# Minibinder variants against a flavoprotein

Target, a flavoprotein from Actinomycetes: MLTLVVCGAPLAVRAGEVADALRERWSVSIVVTEAASQWYAEPSEHDRPRPDLVVACPLTFNTANKVAAGIMDTSAAGALCDALGAGVPVVAVPMVNNRLWGHPVWASTLRTLAGAGVRFVDPRSGRVGDPAPVQSGTGPEVVAAFDPAWVVAALG

Starting binder: SEKMKALKEYGMRVFFMIAEDLDNEVDSMSNEEVMEFMEGEFLEGAKKIIAFGKEKGNTDEEIAAQLERVYQGLLNYSNMLIEAKDKRNQ

Predicted starting complex, target first:
């Protein structure tokens, strides 16, 4: 059982394709931020199964910081916080621009999440490891070049 | 159809780009400015959606339906952002 968390960044347009790729091997349930809820339905809170794996694609600056701080004020942040607390493996595709990347808290957030076992997949290249910013204005190109298979591969 | 699936995906792309801009700017704008910003961005996005649909061979009815879906989504999201902003200021 896999929970796919979809946050409100441009890569969210590919979330259906990511879910389809994951469904070849996993039963997938979707949890969304408010922006993503305009396009994707999530199950009600009492129908949400306990996952064996969590994927956040895309993961935003806002949600990442909430999770690193233990804030659970959205279903997306709650699902990620629960996963980290329970030792459930998490793969995240961060889509954060270069301006936000420079915020003083961001390096600490990345260290906290990586230290908790989160594996990052770079949305520009599919590289697993240290993530990199998405240069402002290049979001459409990054979305177009993204390959859902990168997420599947990261889960092993 | 494949043409309709492509049009939906393009409309979603326009929606999420505008939604991200709204998120980034909402606290620096009045409620009226939020709506003006959304509507201006939608008009520019609508031109792109129309051009995309015509190139792919979508019917006028299909394009109009997608425009309405994107607009209603942005309107709903903008209203939710405004409501959250108003609660922070109470």
């Amino acid at each position: 059982m896999l929970t796919l968390v979809v946050c409100g960044a441009p890569l969210a347009v590919r979330a259906g394709e990511v879910a389809d790729a994951l469904r070849e091997r996993w039963s997938v349930s979707i949890v969304v931020t408010e922006a993503a809820s305009q396009w994707y339905a999530e199950p009600s809170e009492h129908d949400r199964p306990r996952p064996d794996l969590v994927v956040a694609c895309p993961l935003t600056f806002n949600t990442a910081n909430k999770v690193a701080a233990g804030i659970m004020d959205t279903s997306a942040a709650g699902a990620l916080c629960d996963a980290l607390g329970a030792g459930v493996p998490v793969v995240a595709v961060p889509m954060v621009n270069n301006r936000l990347w420079g915020h003083p808290v961001w390096a600490s957030t990345l260290r906290t999440l990586a230290g908790a076992g989160v594996r990052f997949v770079d949305p520009r290249s599919g590289r697993v490891g240290d993530p990199a910013p998405v240069q402002s204005g290049t979001g459409p190109e990054v979305v177009a070049a993204f390959d859902p298979a990168w997420v599947v591969a990261a889960l092993g | 159809s494949e043409k309709m699936k492509a049009l939906k995906e393009y409309g979603m792309r326009v929606f999420f780009m505008i939604a991200e801009d709204l998120d980034n700017e909402v606290d620096s704008m009045s409620n009226e400015e939020v709506m003006e910003f959304m509507e201006g961005e939608f008009l520019e996005g609508a031109k792109k959606i129309i051009a995309f649909g015509k190139e792919k061979g979508n019917t006028d009815e299909e394009i109009a339906a997608q425009l309405e879906r994107v607009y209603q989504g942005l309107l709903n999201y903008s209203n939710m952002l405004i409501e959250a902003k108003d609660k922070r200021n109470q």

All structures and outcomes here come from comparing computed models, and none is measured.

## Round 1

The binder takes p.Met12Val in helix 1 and p.Asn76Thr in helix 3. The start has no reliable placement on the target, so neither old residue has assignable contacts.

Introduced into the binder, the pair compromises predicted affinity. The variant is not reliably placed either, which leaves the drop unexplained. The start stays the best design so far.

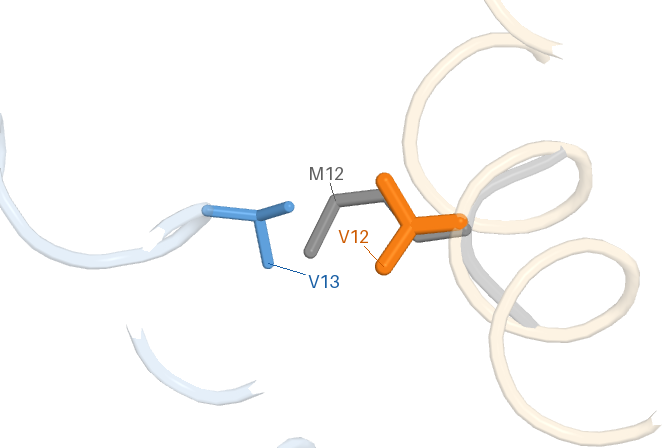
Binder p.Met12Val near target Val13, with the old binder laid onto the new pose, the old side chain gray, the new one orange and the target blue. Throughout, dashed lines are the polar contacts of just the one model drawn; the text goes by what most predictions agree on, which may be fewer bonds.

## Round 2

The swaps are p.Phe15Tyr in helix 1 and p.Arg69Gln in helix 3, where the original contacts are unknown.

Adding a hydroxyl and removing a charge in the binder leaves predicted binding about as is. With docking still uncertain, this says little about either position. Neither swap is kept.

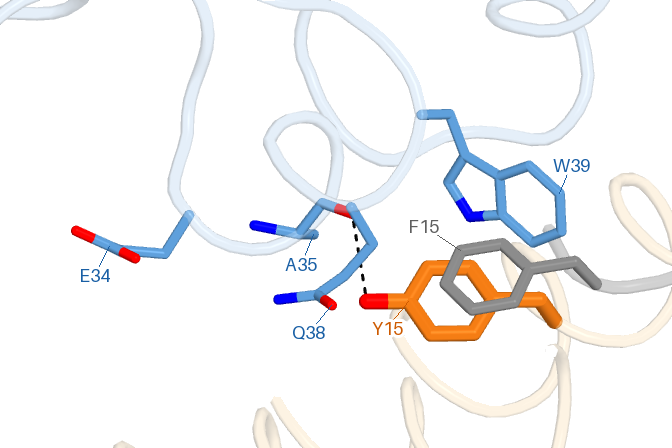
Binder p.Phe15Tyr with target Glu34, Ala35, Gln38 and Trp39.

## Round 3

Two methionines without known partners are replaced, through p.Met12Ala in helix 1 and p.Met80Lys in helix 3.

On a quick pass, the pair seems to hurt modelled binding. No dependable binding mode emerges to show why, and both swaps are dropped.

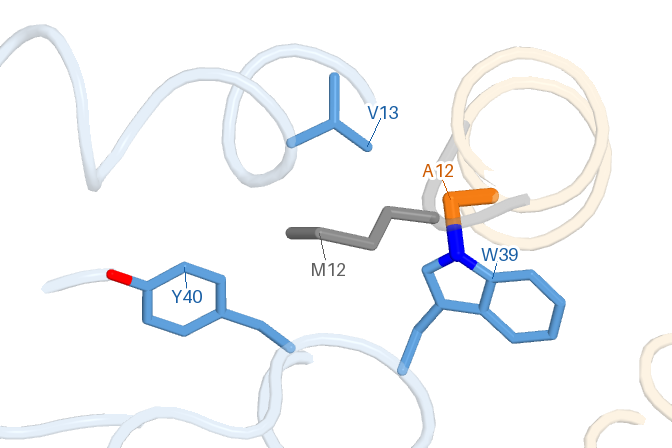
Binder p.Met12Ala with target Val13, Trp39 and Tyr40.

## Round 4

Here p.Met17Glu in helix 1 accompanies p.Met80Lys, again with no established contacts for the old residues.

The double substitution reduces predicted affinity. Both swaps put charge in place of a nonpolar chain, but the complex is too uncertain to support a reason. The start is retained.

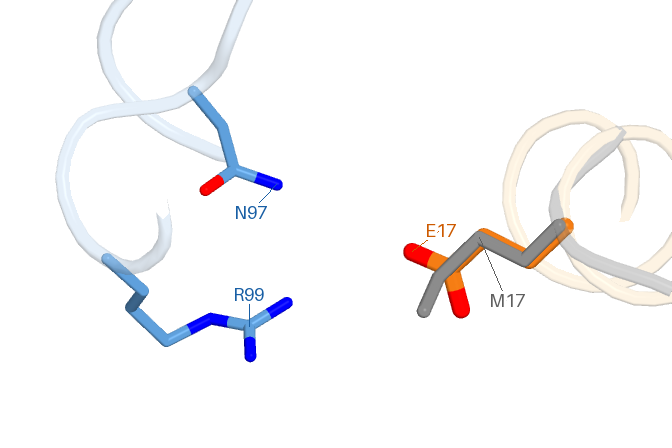
Binder p.Met17Glu near target Asn97 and Arg99, with the old binder laid onto the new pose.

## Round 5

Helix 3 takes p.Arg69Trp and p.Tyr77Lys. What the old side chains touch is unresolved.

The computed effect of this entry is unfavorable for binding. The binder's position remains doubtful, so contacts offer no explanation, and the pair is set aside.

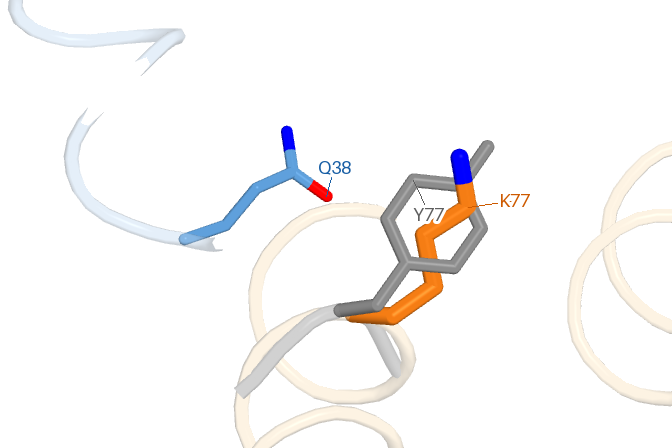
Binder p.Tyr77Lys near target Gln38, with the old binder laid onto the new pose.

## Round 6

A single swap, p.Arg13Ile, replaces a long, charged helix 1 residue whose contacts are undefined.

With p.Arg13Ile in place, predicted binding rises sharply. The binder now docks convincingly, with Ile13 against target Val13, Pro140 and Val143. This nonpolar patch probably suits a compact hydrocarbon side chain, whereas arginine would have to shed water with no opposite charge to compensate. This becomes the best design so far.

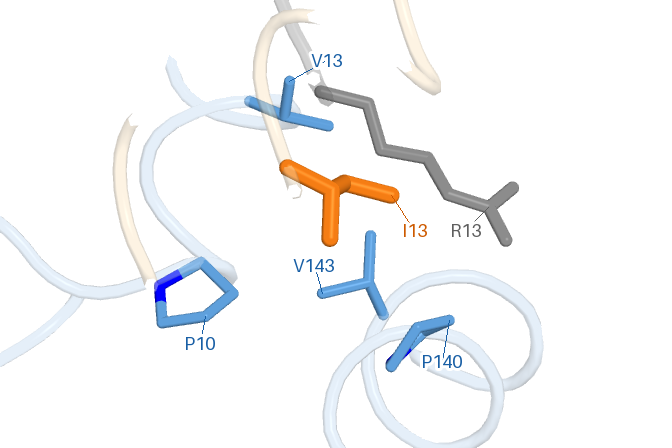
Binder p.Arg13Ile with target Pro10, Val13, Pro140 and Val143.

## Round 7

The swap is p.Arg69Tyr. In the docked binder, Arg69 hydrogen-bonds to the backbone of target Gln38 and lies against target Trp39.

Introduced alone, p.Arg69Tyr gives a severely compromised predicted affinity. Tyr69 still meets Trp39, but the backbone bond is absent in this model. Arginine's flexible chain and charged tip may serve both partners more readily than a rigid ring does. Arg69 stays.

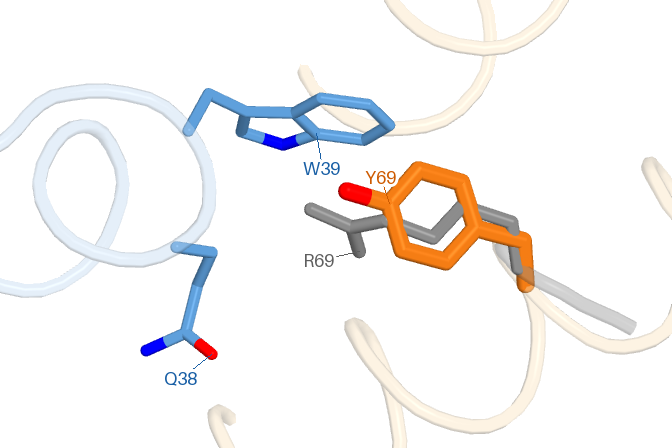
Binder p.Arg69Tyr with target Gln38 and Trp39.

## Round 8

Helix 3 takes p.Asn76Gln and p.Tyr77Val. Binder Asn76 only grazes target Gln38, while Tyr77 rests on target Glu34 and Ala35.

These neighboring swaps in the binder weaken predicted binding. Both new residues contact Gln38, and Val77 keeps Ala35 but no longer reaches Glu34. Losing the ring's broad surface is a plausible cause, though the two effects cannot be separated. Neither is kept.

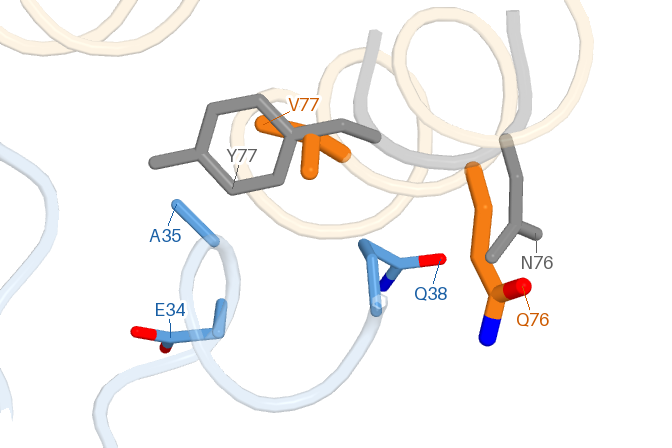
Binder p.Tyr77Val and p.Asn76Gln with target Glu34, Ala35 and Gln38.

## Round 9

The swaps are p.Asp21Gln in helix 1 and p.Val70Phe in helix 3. The old residues make only glancing contact, with target Arg99 and Trp39 respectively.

A quick pass suggests the pair hurts modelled binding badly. Neither new residue holds a stable target contact, and binder Arg69 loses its bond to the target Gln38 backbone. The bulky phenylalanine may disturb its neighbor, although the lost charge at position 21 could also matter. Both are discarded.

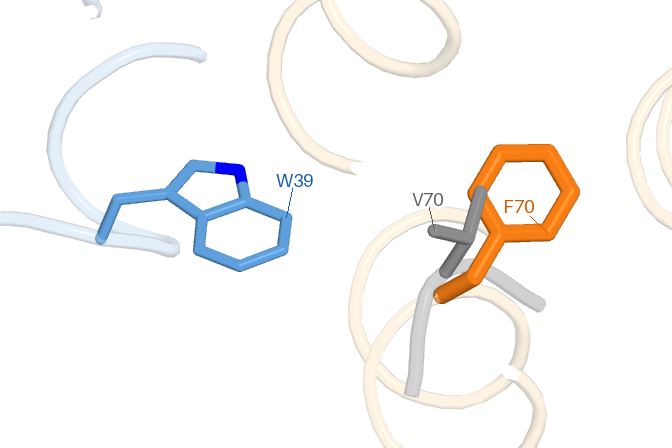
Binder p.Val70Phe with target Trp39.

## Round 10

The lone swap p.Tyr77Glu replaces the ring that lies over target Glu34 and Ala35.

The substitution greatly reduces predicted affinity. Glu77 still touches Ala35 but brings a negative charge close to Glu34, and the bond from binder Arg69 to the target backbone disappears. Repulsion probably compounds the loss of aromatic packing. Tyr77 stays.

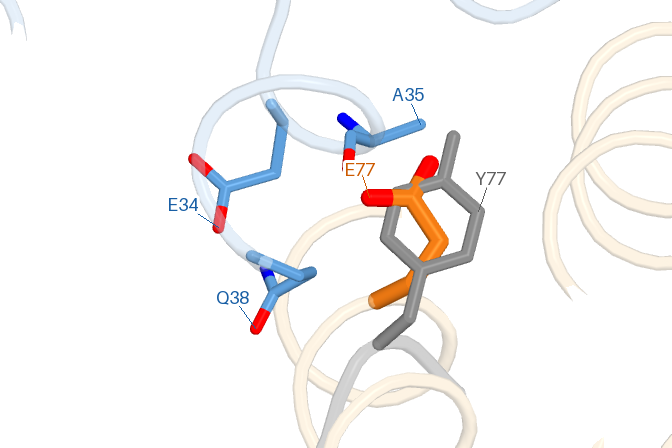
Binder p.Tyr77Glu with target Glu34, Ala35 and Gln38.

## Round 11

This round combines p.Met12Ala with p.Arg69Tyr. Binder Met12 nestles among target Val13, Trp39 and Tyr40, and Arg69 engages Trp39 and the Gln38 backbone.

The entry comes out unfavorable for predicted binding. Ala12 keeps Val13 and Trp39 but loses Tyr40, and binder Asp23 loses a hydrogen bond to target Asn62. Tyr69 touches Trp39 and this time makes the backbone bond, which may be why the drop is milder than in round 7. Alanine probably underfills the methionine's site, but its share is not isolated. Neither swap carries forward.

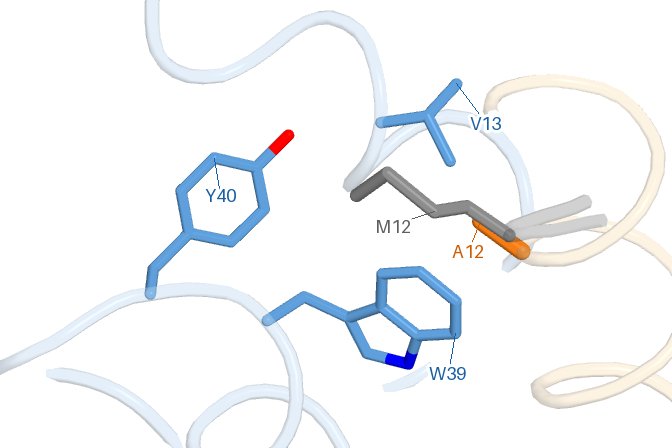
Binder p.Met12Ala with target Val13, Trp39 and Tyr40.

## Round 12

The swaps are p.Glu9Asn in helix 1 and p.Gly73Ala in helix 3. Binder Glu9 sits near the like-charged target Glu17, and Gly73 scarcely reaches target Gln38.

With both in place, predicted binding rises. Asn9 leans on target Val13, and Ala73 fits against Gln38 and Trp39. The added methyl may fill a gap and steady the helix, and relief of repulsion could contribute too. The pair enters the best design so far.

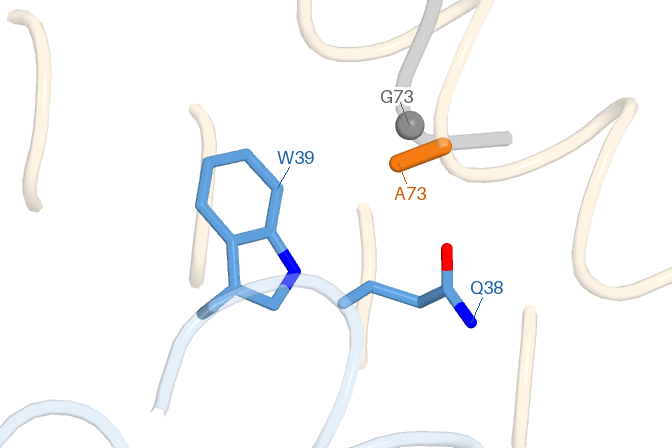
Binder p.Gly73Ala with target Gln38 and Trp39.

## Round 13

The reversal p.Asn9Glu comes with p.Gln66Trp in helix 3. Binder Asn9 touches target Val13, while Gln66 has no lasting target contact.

Introduced together, the swaps improve predicted affinity. Trp66 settles against target Trp39, and Glu9 is back beside target Glu17. The new aromatic contact likely outweighs any repulsion, though neither swap is tested alone. Both carry forward.

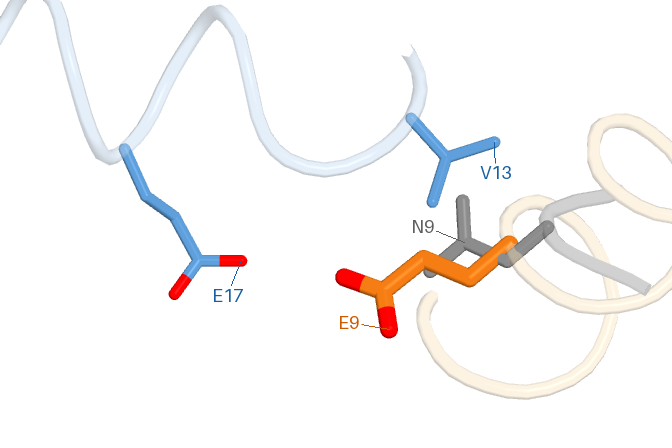
Binder p.Asn9Glu with target Val13 and Glu17.

## Round 14

Helix 1 takes p.Met12Ile and p.Phe16Val. Binder Met12 contacts target Val13, Trp39 and Tyr40. Phe16 sits in a pocket of target Gly8, Ala9, Pro10, Ala12, Val13, Ala35, Ala36 and Trp39.

The two beta-branched residues in the binder weaken predicted binding drastically, and the model can no longer place it reliably. Valine is probably too small for the pocket, and branching near the backbone tends to destabilize helices, so either swap may contribute. Both are rejected.

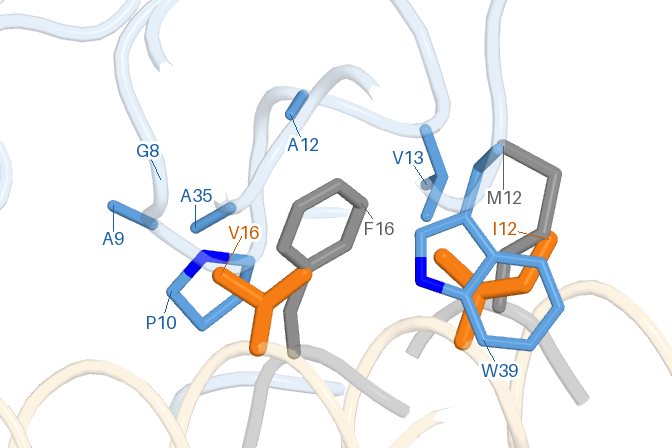
Binder p.Phe16Val and p.Met12Ile with target Gly8, Ala9, Pro10, Ala12, Val13, Ala35 and Trp39.

## Round 15

The swap p.Phe15His changes a helix 1 ring that presses on target Ala35, Gln38 and Trp39.

On a quick pass, it seems to hurt modelled binding. His15 keeps Gln38 and Trp39, even hydrogen-bonding to the latter, but loses Ala35. Elsewhere, binder Glu9 gains contact with target Val13 and binder Tyr77 parts from Gln38. The new bond apparently does not pay for a smaller, more polar ring. Phe15 stays.

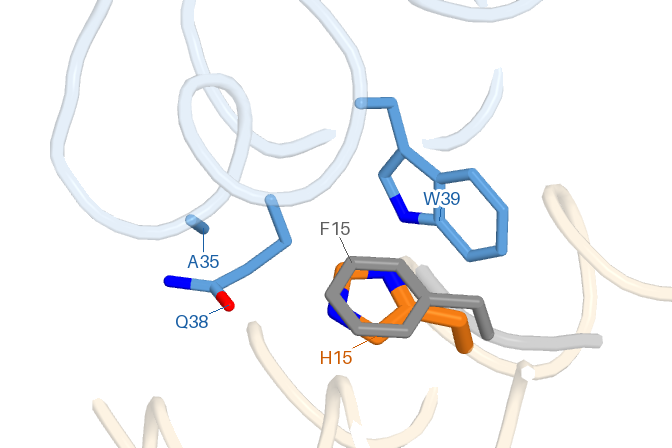
Binder p.Phe15His with target Ala35, Gln38 and Trp39.

## Round 16

Two helix 1 acids trade lengths, through p.Glu20Asp and p.Asp23Glu. Binder Glu20 brushes target Asn97 and Leu100, and Asp23 has no consistent partner in the best design so far.

The double substitution enhances predicted affinity. Asp20 just skims target Gly8 and Thr60, while Glu23 lies against target Asn62 and hydrogen-bonds to it. Extra reach at position 23 is a likely reason, though the swaps are only tested together. Both are kept.

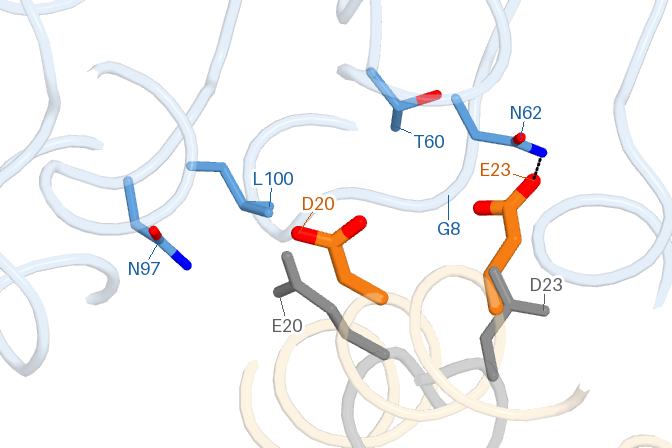
Binder p.Glu20Asp and p.Asp23Glu with target Gly8, Thr60, Asn62, Asn97 and Leu100.

## What the predictions favor

The overall best design is that of round 16: SEKMKALKEYGMIVFFMIADDLENEVDSMSNEEVMEFMEGEFLEGAKKIIAFGKEKGNTDEEIAAWLERVYQALLNYSNMLIEAKDKRNQ

It differs from the start by p.Arg13Ile, p.Glu20Asp, p.Asp23Glu, p.Gln66Trp and p.Gly73Ala. Its predicted binding is far better, and its interface is modelled with confidence.

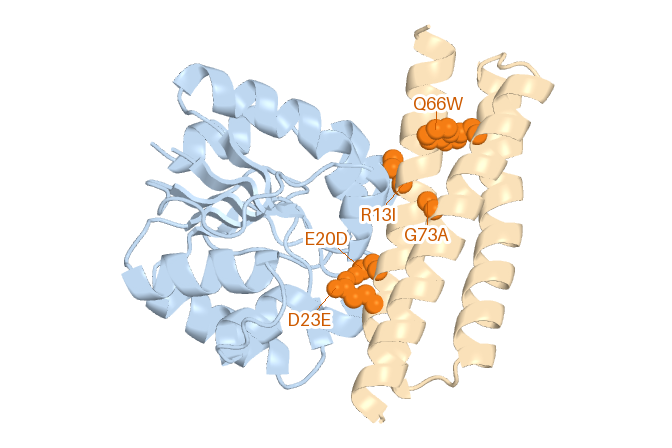
The whole final complex, with the target pale blue, the binder pale orange and side chains that differ from the start as orange spheres.

On binder helix 1, the predictions favor a nonpolar face. Ile13, the clearest single gain, covers target Val13, Pro140 and Val143. Phe16 fills the adjoining pocket, while a long Met12 and an aromatic Phe15 meet target Trp39. Farther along, Glu23 supplies a polar link to target Asn62.

On helix 3, they favor enclosing target Gln38 and Trp39, with a large aromatic at 66, arginine at 69 for the backbone bond, a small alanine at 73 and a hydrogen-bonding asparagine at 76. Binder Tyr77 and Met80 extend the packing to target Glu34.

The models disfavor arginine at binder position 13, histidine at 15, tyrosine at 69 and an acid at 77. On the weaker evidence of paired swaps, they also disfavor shorter or branched residues at 12, 16 and 77, and added bulk at 70.